Tuning a nanobody against a DUF3299 domain-containing protein

The starting design was a nanobody that sat with all three binding loops, or CDRs, against a DUF3299 domain-containing protein from Chitinophagaceae. Structures and effects on binding all came from a computer model, not from experiments.

Target sequence: MNKFILLVSCLGVLQSFVLQNEVLPVSWDTLQDVPFREAFVKEIGGYMLFPNFTPALKKLDGKIVRIEGYVVPFDKTGAKIALSANSYAACFFCGKAGPASVMTINLKVPNTKYRTDQYRSFKGKLRLNEKDVNEFYYILEGAEQVKQ

Starting nanobody: EVQLVESGGGLVQAGDSLRLSCTASGRTSSIIFFAWFRQAPGKEREFVSVILSTGDPLDYADSVRGRFSISADSAKNTVYLQMNSLKPEDTAVYYCAVATRFGSRSFDRRLGMDHWGQGTQVTVSS

The predicted pose of the binder on its target:
Amino acid sequence: MNKFILLVSCLGVLQSFVLQNEVLPVSWDTLQDVPFREAFVKEIGGYMLFPNFTPALKKLDGKIVRIEGYVVPFDKTGAKIALSANSYAACFFCGKAGPASVMTINLKVPNTKYRTDQYRSFKGKLRLNEKDVNEFYYILEGAEQVKQ
Amino acid sequence: EVQLVESGGGLVQAGDSLRLSCTASGRTSSIIFFAWFRQAPGKEREFVSVILSTGDPLDYADSVRGRFSISADSAKNTVYLQMNSLKPEDTAVYYCAVATRFGSRSFDRRLGMDHWGQGTQVTVSS
């Protein structure tokens, strides 16, 4: 009786661990489906767009996700890259796409070999950023490149 | 803090070329990208071109695409704007700008820039 109860408890823990480690595929269509509000930001001296994250997006906060896009290697140390829904000609850095079309990829292992507009897939922990105007709306933490 | 100094402006004739330079000093390791903007008399400051601090050109305004070329010399903390086939419509004060923040939340590219140079005049006579 006690050994059977222990086995069921161990299976329950393993099932919870597997479910918590599931990698959710996320699309730019999902991430870009976010209403904005304008608010004045004193430190910038202008109106900025803030995301009103939907319940659907909030459910993704803190989840392990997979997303693909165009790489923009803006950080000389290789610790971070940007991932864009669009090639550099239409990307947010050039002002042709909205603030929900790009994210920060914080790499688990720094890599300086990425080139602008390489199309790559990453997995990591998604963090939603409503308030910090110095970061994008979306950040992928502990990120690793994966197969597309 | 970052300081930016532009040079290379002047008076030229239509069809001529000029090369603008922008040299950064101070906390240059924080620079994410460099941009060129320009302001003609009576007009708003407008985007011209942008380059990653790592040397990859990202974009050009449609009015200069194919005529202007942005480049960088990372060893000198310097970016260049090669302006070919100049037109009278290119007459403006040209500004170098940098972003040290990568999380801009505006469609206005000017608000993404947090340091600006003093500008260099380019005048193109017909």
């Amino acid at each position: 009786m006690n050994k059977f109860i222990l086995l069921v408890s161990c299976l329950g823990v393993l099932q919870s661990f597997v479910l918590q480690n599931e990698v959710l595929p996320v699309s730019w269509d999902t991430l870009q489906d976010v209403p904005f509000r304008e608010a004045f930001v004193k430190e910038i001296g202008g109106y900025m767009l803030f995301p009103n994250f939907t319940p659907a997006l909030k459910k993704l906060d803190g989840k392990i996700v997979r997303i693909e896009g165009y790489v923009v290697p803006f950080d000389k140390t290789g610790a971070k890259i940007a991932l864009s829904a669009n090639s550099y000609a239409a990307c947010f850095f050039c002002g042709k796409a909205g603030p929900a079309s790009v994210m920060t990829i914080n790499l688990k292992v720094p890599n300086t070999k990425y080139r602008t507009d390489q199309y790559r897939s990453f997995k990591g922990k998604l963090r939603l950023n409503e308030k910090d105007v110095n970061e994008f709306y979306y950040i992928l933490e502990g990120a690793e490149q994966v197969k597309q | 803090e970052v300081q930016l100094v532009e040079s290379g402006g002047g008076l030229v004739q239509a069809g001529d070329s000029l090369r603008l330079s922008c040299t950064a000093s101070g906390r240059t390791s924080s620079i994410i990208f460099f941009a060129w903007f320009r302001q003609a008399p009576g007009k708003e400051r407008e985007f011209v071109s942008v380059i990653l601090s790592t040397g990859d050109p990202l974009d050009y305004a449609d009015s200069v695409r194919g005529r202007f070329s942005i480049s960088a010399d990372s060893a000198k903390n310097t970016v260049y704007l090669q302006m070919n086939s100049l037109k009278p419509e290119d007459t403006a004060v040209y500004y170098c700008a940098v972003a040290t923040r990568f999380g801009s939340r505006s469609f206005d590219r000017r608000l993404g820039m947090d340091h600006w140079g003093q500008g260099t005049q380019v005048t193109v006579s017909s």

Numbering runs sequentially along each chain, without an antibody scheme. Binder Ile32, Leu52 and Phe102 gathered around target Phe74, while binder Phe33 rested on target Phe93. In CDR3, Arg105 hydrogen-bonded to the target backbone. This design was the first incumbent, the running best on which replacements were made.

The first new design changed Ser53 to Thr, Leu58 to Arg and Arg109 to Thr, and predicted affinity was lower. In CDR3, Arg109 had hydrogen-bonded to the backbone of target Cys94, whereas the shorter threonine leaned on target Phe93. Binder Asp59 also lost its salt bridge to target Lys96, so the polar grip on this loop probably weakened.

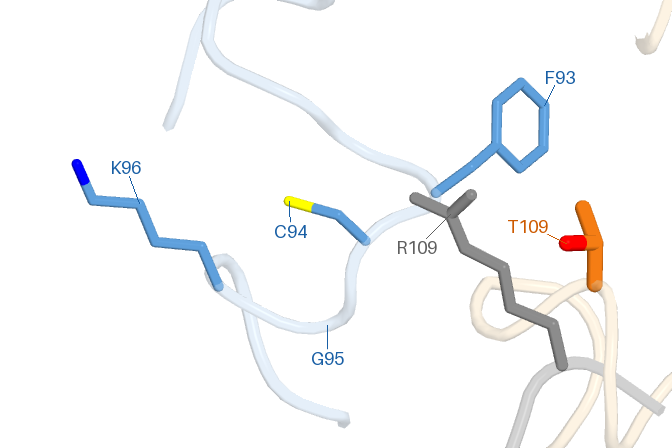
Arg109 to Thr near target Phe93 and Cys94, with the old side chain gray, the new one orange and target residues blue. Throughout, dashed lines are the polar contacts of just the one model drawn; the discussion ignores those that don't recur across predictions.

Changing Phe33 to Gln, Thr54 to Ser and Leu111 to Asp gave a poorer predicted binder. In CDR2, Ser54 traded contact with target Lys76 for a hydrogen bond to the backbone of target Pro73. In CDR1, however, Gln33 hardly reached target Phe93, suggesting that a polar amide was a weak substitute for an aromatic ring.

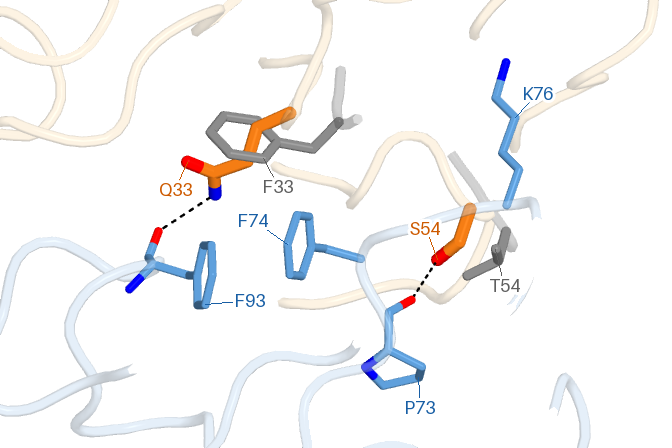
Thr54 to Ser and Phe33 to Gln, with target Pro73, Lys76 and Phe93.

With Leu52 to Tyr, Ser53 to Trp and Arg105 to Leu, the nanobody was far less likely to bind, by the model, and could not be placed reliably. Two large rings may have crowded CDR2 near target Phe74, and leucine could not supply the side-chain hydrogen bonds of Arg105.

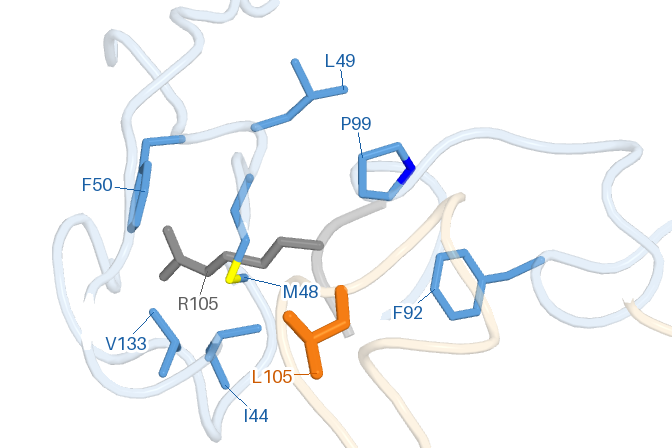
Arg105 to Leu, with target Met48, Leu49 and Val133.

Next came Gly103 to Val and Ser104 to Tyr in CDR3, which left predicted affinity about the same. Tyrosine kept serine's contact with target Phe92 and added target Phe93, while valine only grazed the surface. Polar contacts lost elsewhere may have offset the gain, and the incumbent stayed.

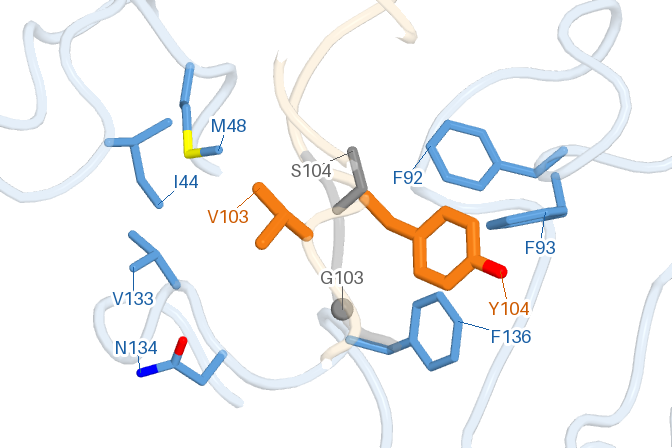
Gly103 to Val and Ser104 to Tyr, with target Phe92, Phe93 and Val133.

A design combining Leu52 to Met, Ser104 to Tyr and Arg109 to Trp had lower predicted affinity. The binder shifted, and Tyr104 lay among target Met48, Leu49, Pro99 and Tyr137. That packing apparently did not repay the loss of the salt bridge to target Lys96 and hydrogen bonds to target Asn134 and Leu49.

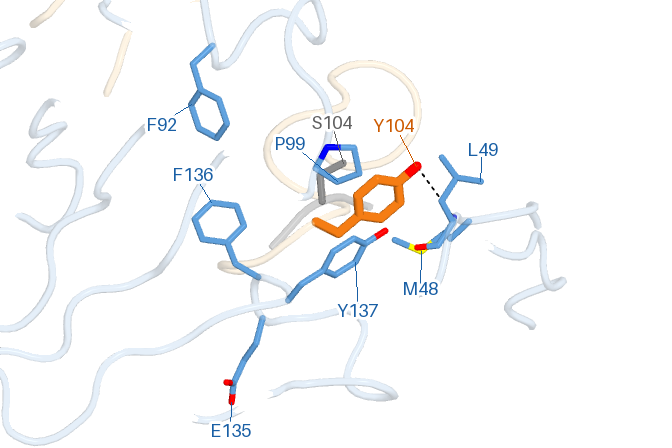
Ser104 to Tyr, with target Met48, Leu49, Pro99 and Tyr137.

After Phe102 to Leu and Arg110 to Pro, both in CDR3, predicted affinity was higher, and this design became the incumbent. The smaller Leu102 still touched target Phe74 and Phe136, and its backbone now hydrogen-bonded to that of target Asn134. The nanobody resettled, bringing binder Asp56 against target Tyr88. Position 110 made no lasting contact before or after, but proline may have shaped the loop, so neither replacement can take sole credit.

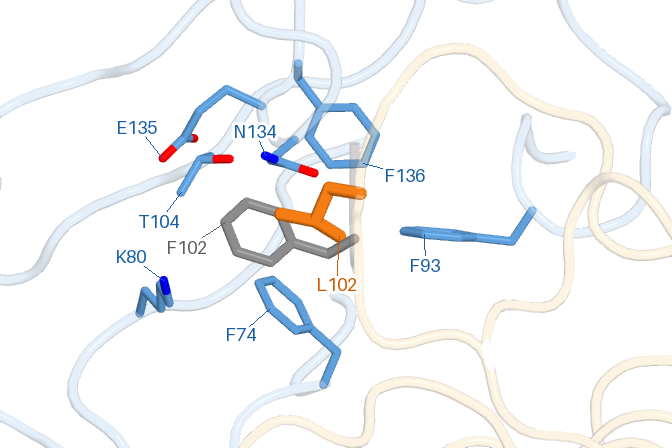
Phe102 to Leu, with target Phe74, Asn134 and Phe136.

The following design took Phe33 to Tyr, Leu52 to Phe and Leu102 back to Phe, and was a poorer predicted binder. Tyr33 left target Phe93, while Phe52 kept leucine's partners. Phe102 lacked the backbone bond to target Asn134, and binder Asp56 parted from target Tyr88. Undoing those recent gains plausibly contributed.

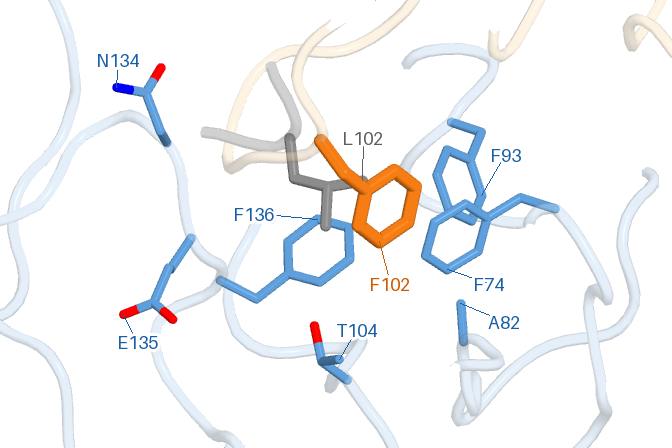
Leu102 to Phe, with target Phe74, Phe93, Asn134 and Phe136.

Leu58 to Met, Gly103 to Tyr and Leu111 to Ile made binding more likely, by the model, and all three were carried forward. Where glycine had offered no side chain, Tyr103 lay against target Ile44 and Met48. Ile111 kept target Ile44 and added its neighbor Gly45, while Met58 in CDR2 retained only target Phe93 among leucine's partners. Covering more hydrophobic surface with CDR3 may explain the gain.

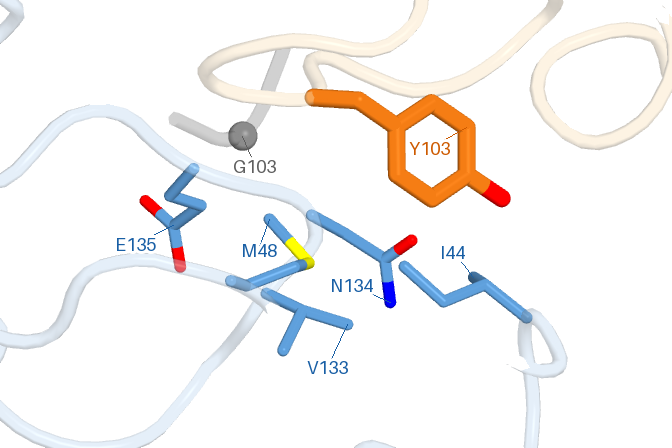
Gly103 to Tyr, with target Ile44 and Met48.

Two CDR2 replacements, Leu52 to Phe and Thr54 to Tyr, sent predicted affinity far lower. In the incumbent, Leu52 touched target Tyr88 and Phe93, and Thr54 nestled along target Pro73 through Lys76, hydrogen-bonding to the backbone. No dependable binding arrangement emerged for the new design, perhaps because this close fit left little room for rings.

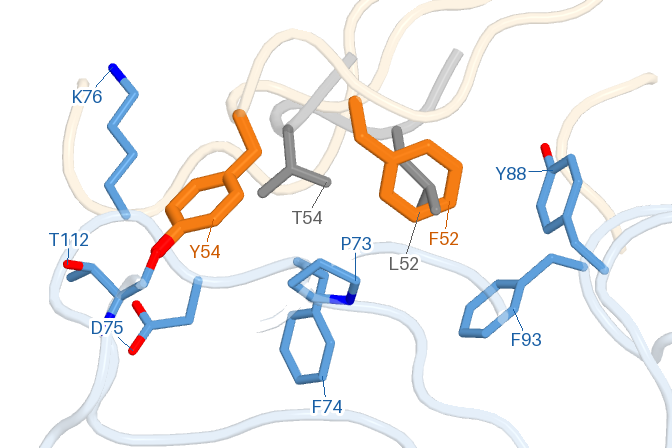
Thr54 to Tyr and Leu52 to Phe, with target Pro73, Lys76, Tyr88 and Phe93.

Ala99 to Ser, Ser104 to Gly and Met113 to Tyr produced a better predicted binder and a new incumbent. None of these CDR3 positions did more than brush the target before or after, so their own contacts did not explain the result. The loop may have settled differently, since binder Leu102 gained target Phe93 and binder Tyr103 exchanged target Ile44 for Pro99.

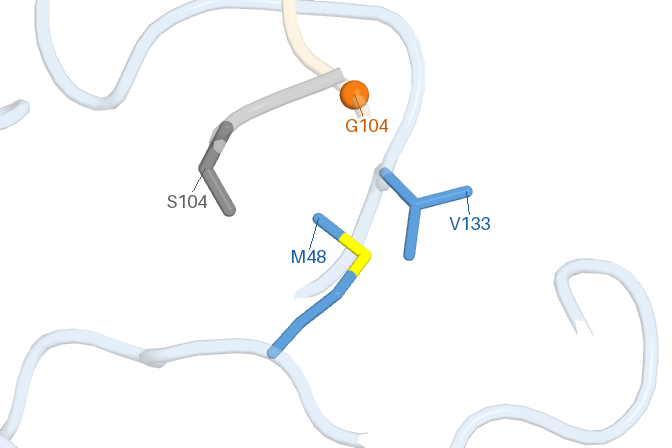
Ser104 to Gly near target Met48 and Val133, with the old binder laid onto the new pose.

The model rated a design with Met58 to Thr, Leu102 to Arg and Tyr103 to Trp far less likely to bind, and found no convincing placement for it. Leu102 had sat among target Phe74, Phe93 and Phe136, a greasy setting where burying a charge would probably be costly. The other replacements may also have disturbed packing on target Phe92 and Phe93.

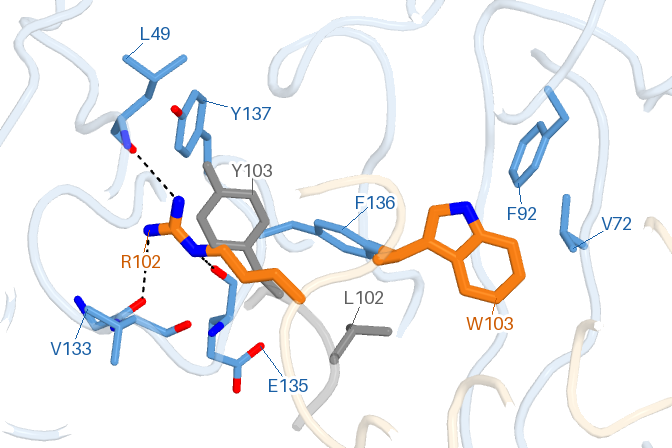
Leu102 to Arg and Tyr103 to Trp, with target Phe92, Phe136 and Tyr137.

In CDR1, Thr28 to Arg, Ile31 to Val and Phe33 to Val yielded a far poorer predicted binder. None of the new residues held a steady contact. Thr28 and Ile31 had been peripheral anyway, which makes the loss of the Phe33 ring against target Phe93 the likeliest cause.

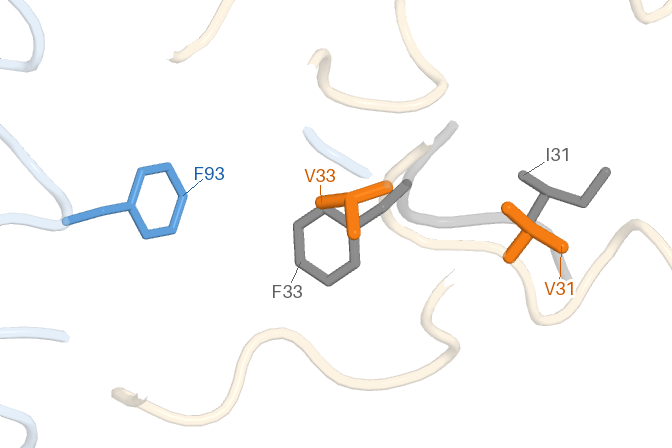
Phe33 to Val and Ile31 to Val, with target Phe93.

Ser29 to Thr and Ile111 to Val made little difference to predicted affinity and were not kept. Thr29 in CDR1 picked up target Thr77, while the shorter Val111 drew away from target Ile44. The two small effects may have cancelled.

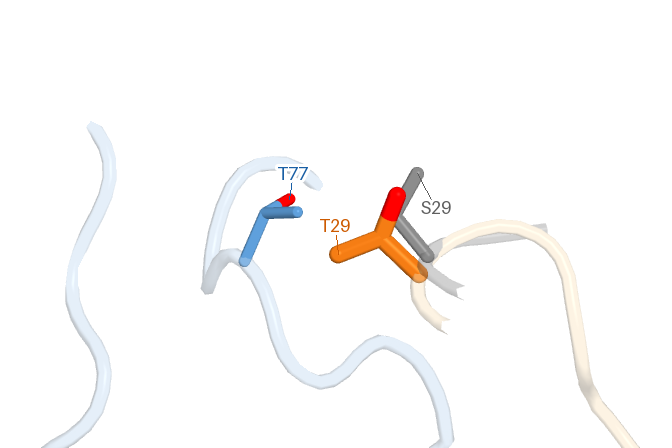
Ser29 to Thr, with target Thr77.

With Ser29 to Gly and Tyr103 to Phe, the design was about as likely to bind, by the model, and the incumbent remained. Ser29 had scarcely touched the target. Tyr103, though, had packed broadly and hydrogen-bonded to target Tyr137 and the backbone of target Leu49, whereas phenylalanine only skimmed the surface. The contacts did not explain why this cost so little, a caution against calling the hydroxyl essential.

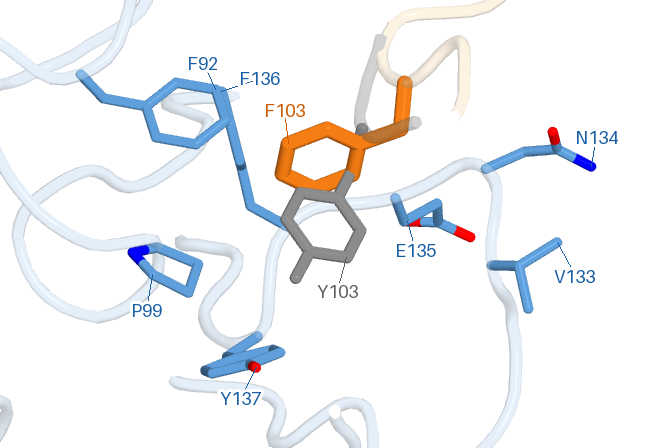
Tyr103 to Phe, with target Phe92, Pro99 and Tyr137.

For Leu52 to Gly, Tyr103 to Trp and Phe107 to Asn, predicted affinity was far lower. Gly52 gave up target Tyr88 and Phe93, and Asn107 lost the packing on target Phe92 and Phe93. Trp103 touched target Met48 and Val133, but the binder shifted and its Asp56 came away from target Tyr88 and Thr116. Stripping two hydrophobic side chains from the aromatic patch probably did much of the damage.

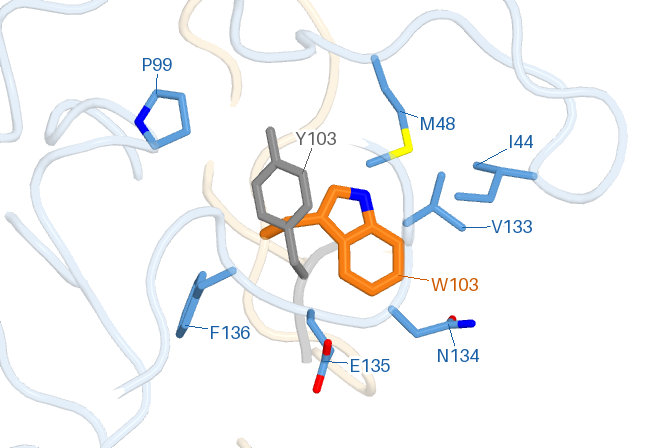
Tyr103 to Trp, with target Met48, Pro99 and Val133.

Phe33 to Tyr, Asp56 to Glu and Ile111 to Tyr gave a comparable predicted binder that did not displace the incumbent. This time Tyr33 stayed on target Phe93. Glu56 kept the backbone hydrogen bond with target Tyr88 but lost the bond to target Thr116, while Tyr111 spread over target Ile44 through Gly46. Gains and losses seemed to balance.

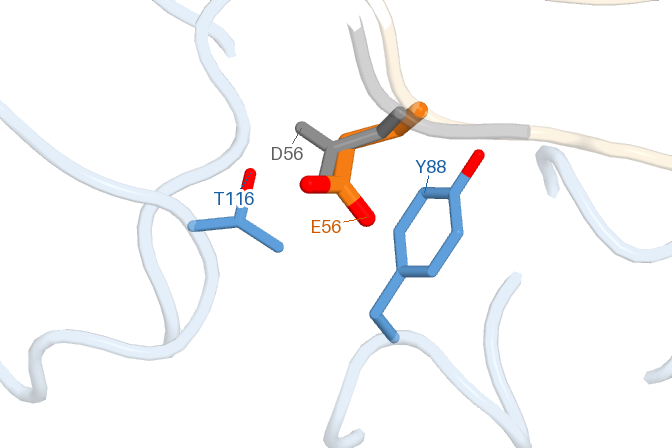
Asp56 to Glu, with target Tyr88 and Thr116.

The best design overall carried Leu58 to Met, Ala99 to Ser, Phe102 to Leu, Gly103 to Tyr, Ser104 to Gly, Arg110 to Pro, Leu111 to Ile and Met113 to Tyr. Its predicted affinity was far higher than the starting design's, and its interface was modelled with confidence.

Final nanobody: EVQLVESGGGLVQAGDSLRLSCTASGRTSSIIFFAWFRQAPGKEREFVSVILSTGDPMDYADSVRGRFSISADSAKNTVYLQMNSLKPEDTAVYYCAVSTRLYGRSFDRPIGYDHWGQGTQVTVSS

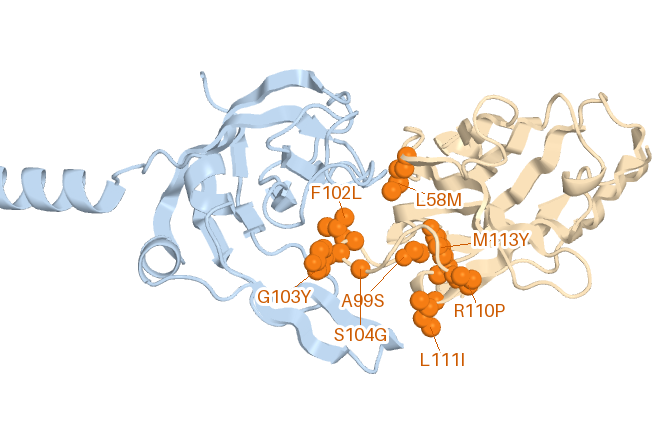
The final complex, with the target pale blue, the binder pale orange and side chains that differ from the start as orange spheres.

The predictions favored a binder that covered target Phe74, Tyr88, Phe92, Phe93 and Phe136 with well-sized hydrophobic side chains. On the binder, that meant an aromatic ring at 33, leucines at 52 and 102, and phenylalanine at 107. Tyrosine at binder position 103 extended the interface toward target Met48 and Tyr137, though phenylalanine was tolerated. In CDR2, a compact Thr54 and an acidic residue at 56 supplied hydrogen bonds, and in CDR3, Gly104 and Pro110 may have helped shape the loop.

Because replacements came in groups, these preferences remain inferences. With that caution, the predictions argued against removing the binder's rings at 33 or 107, crowding positions 52 to 54 with aromatics, shrinking 52 to glycine, or placing a charge at 102 or tryptophan at 103.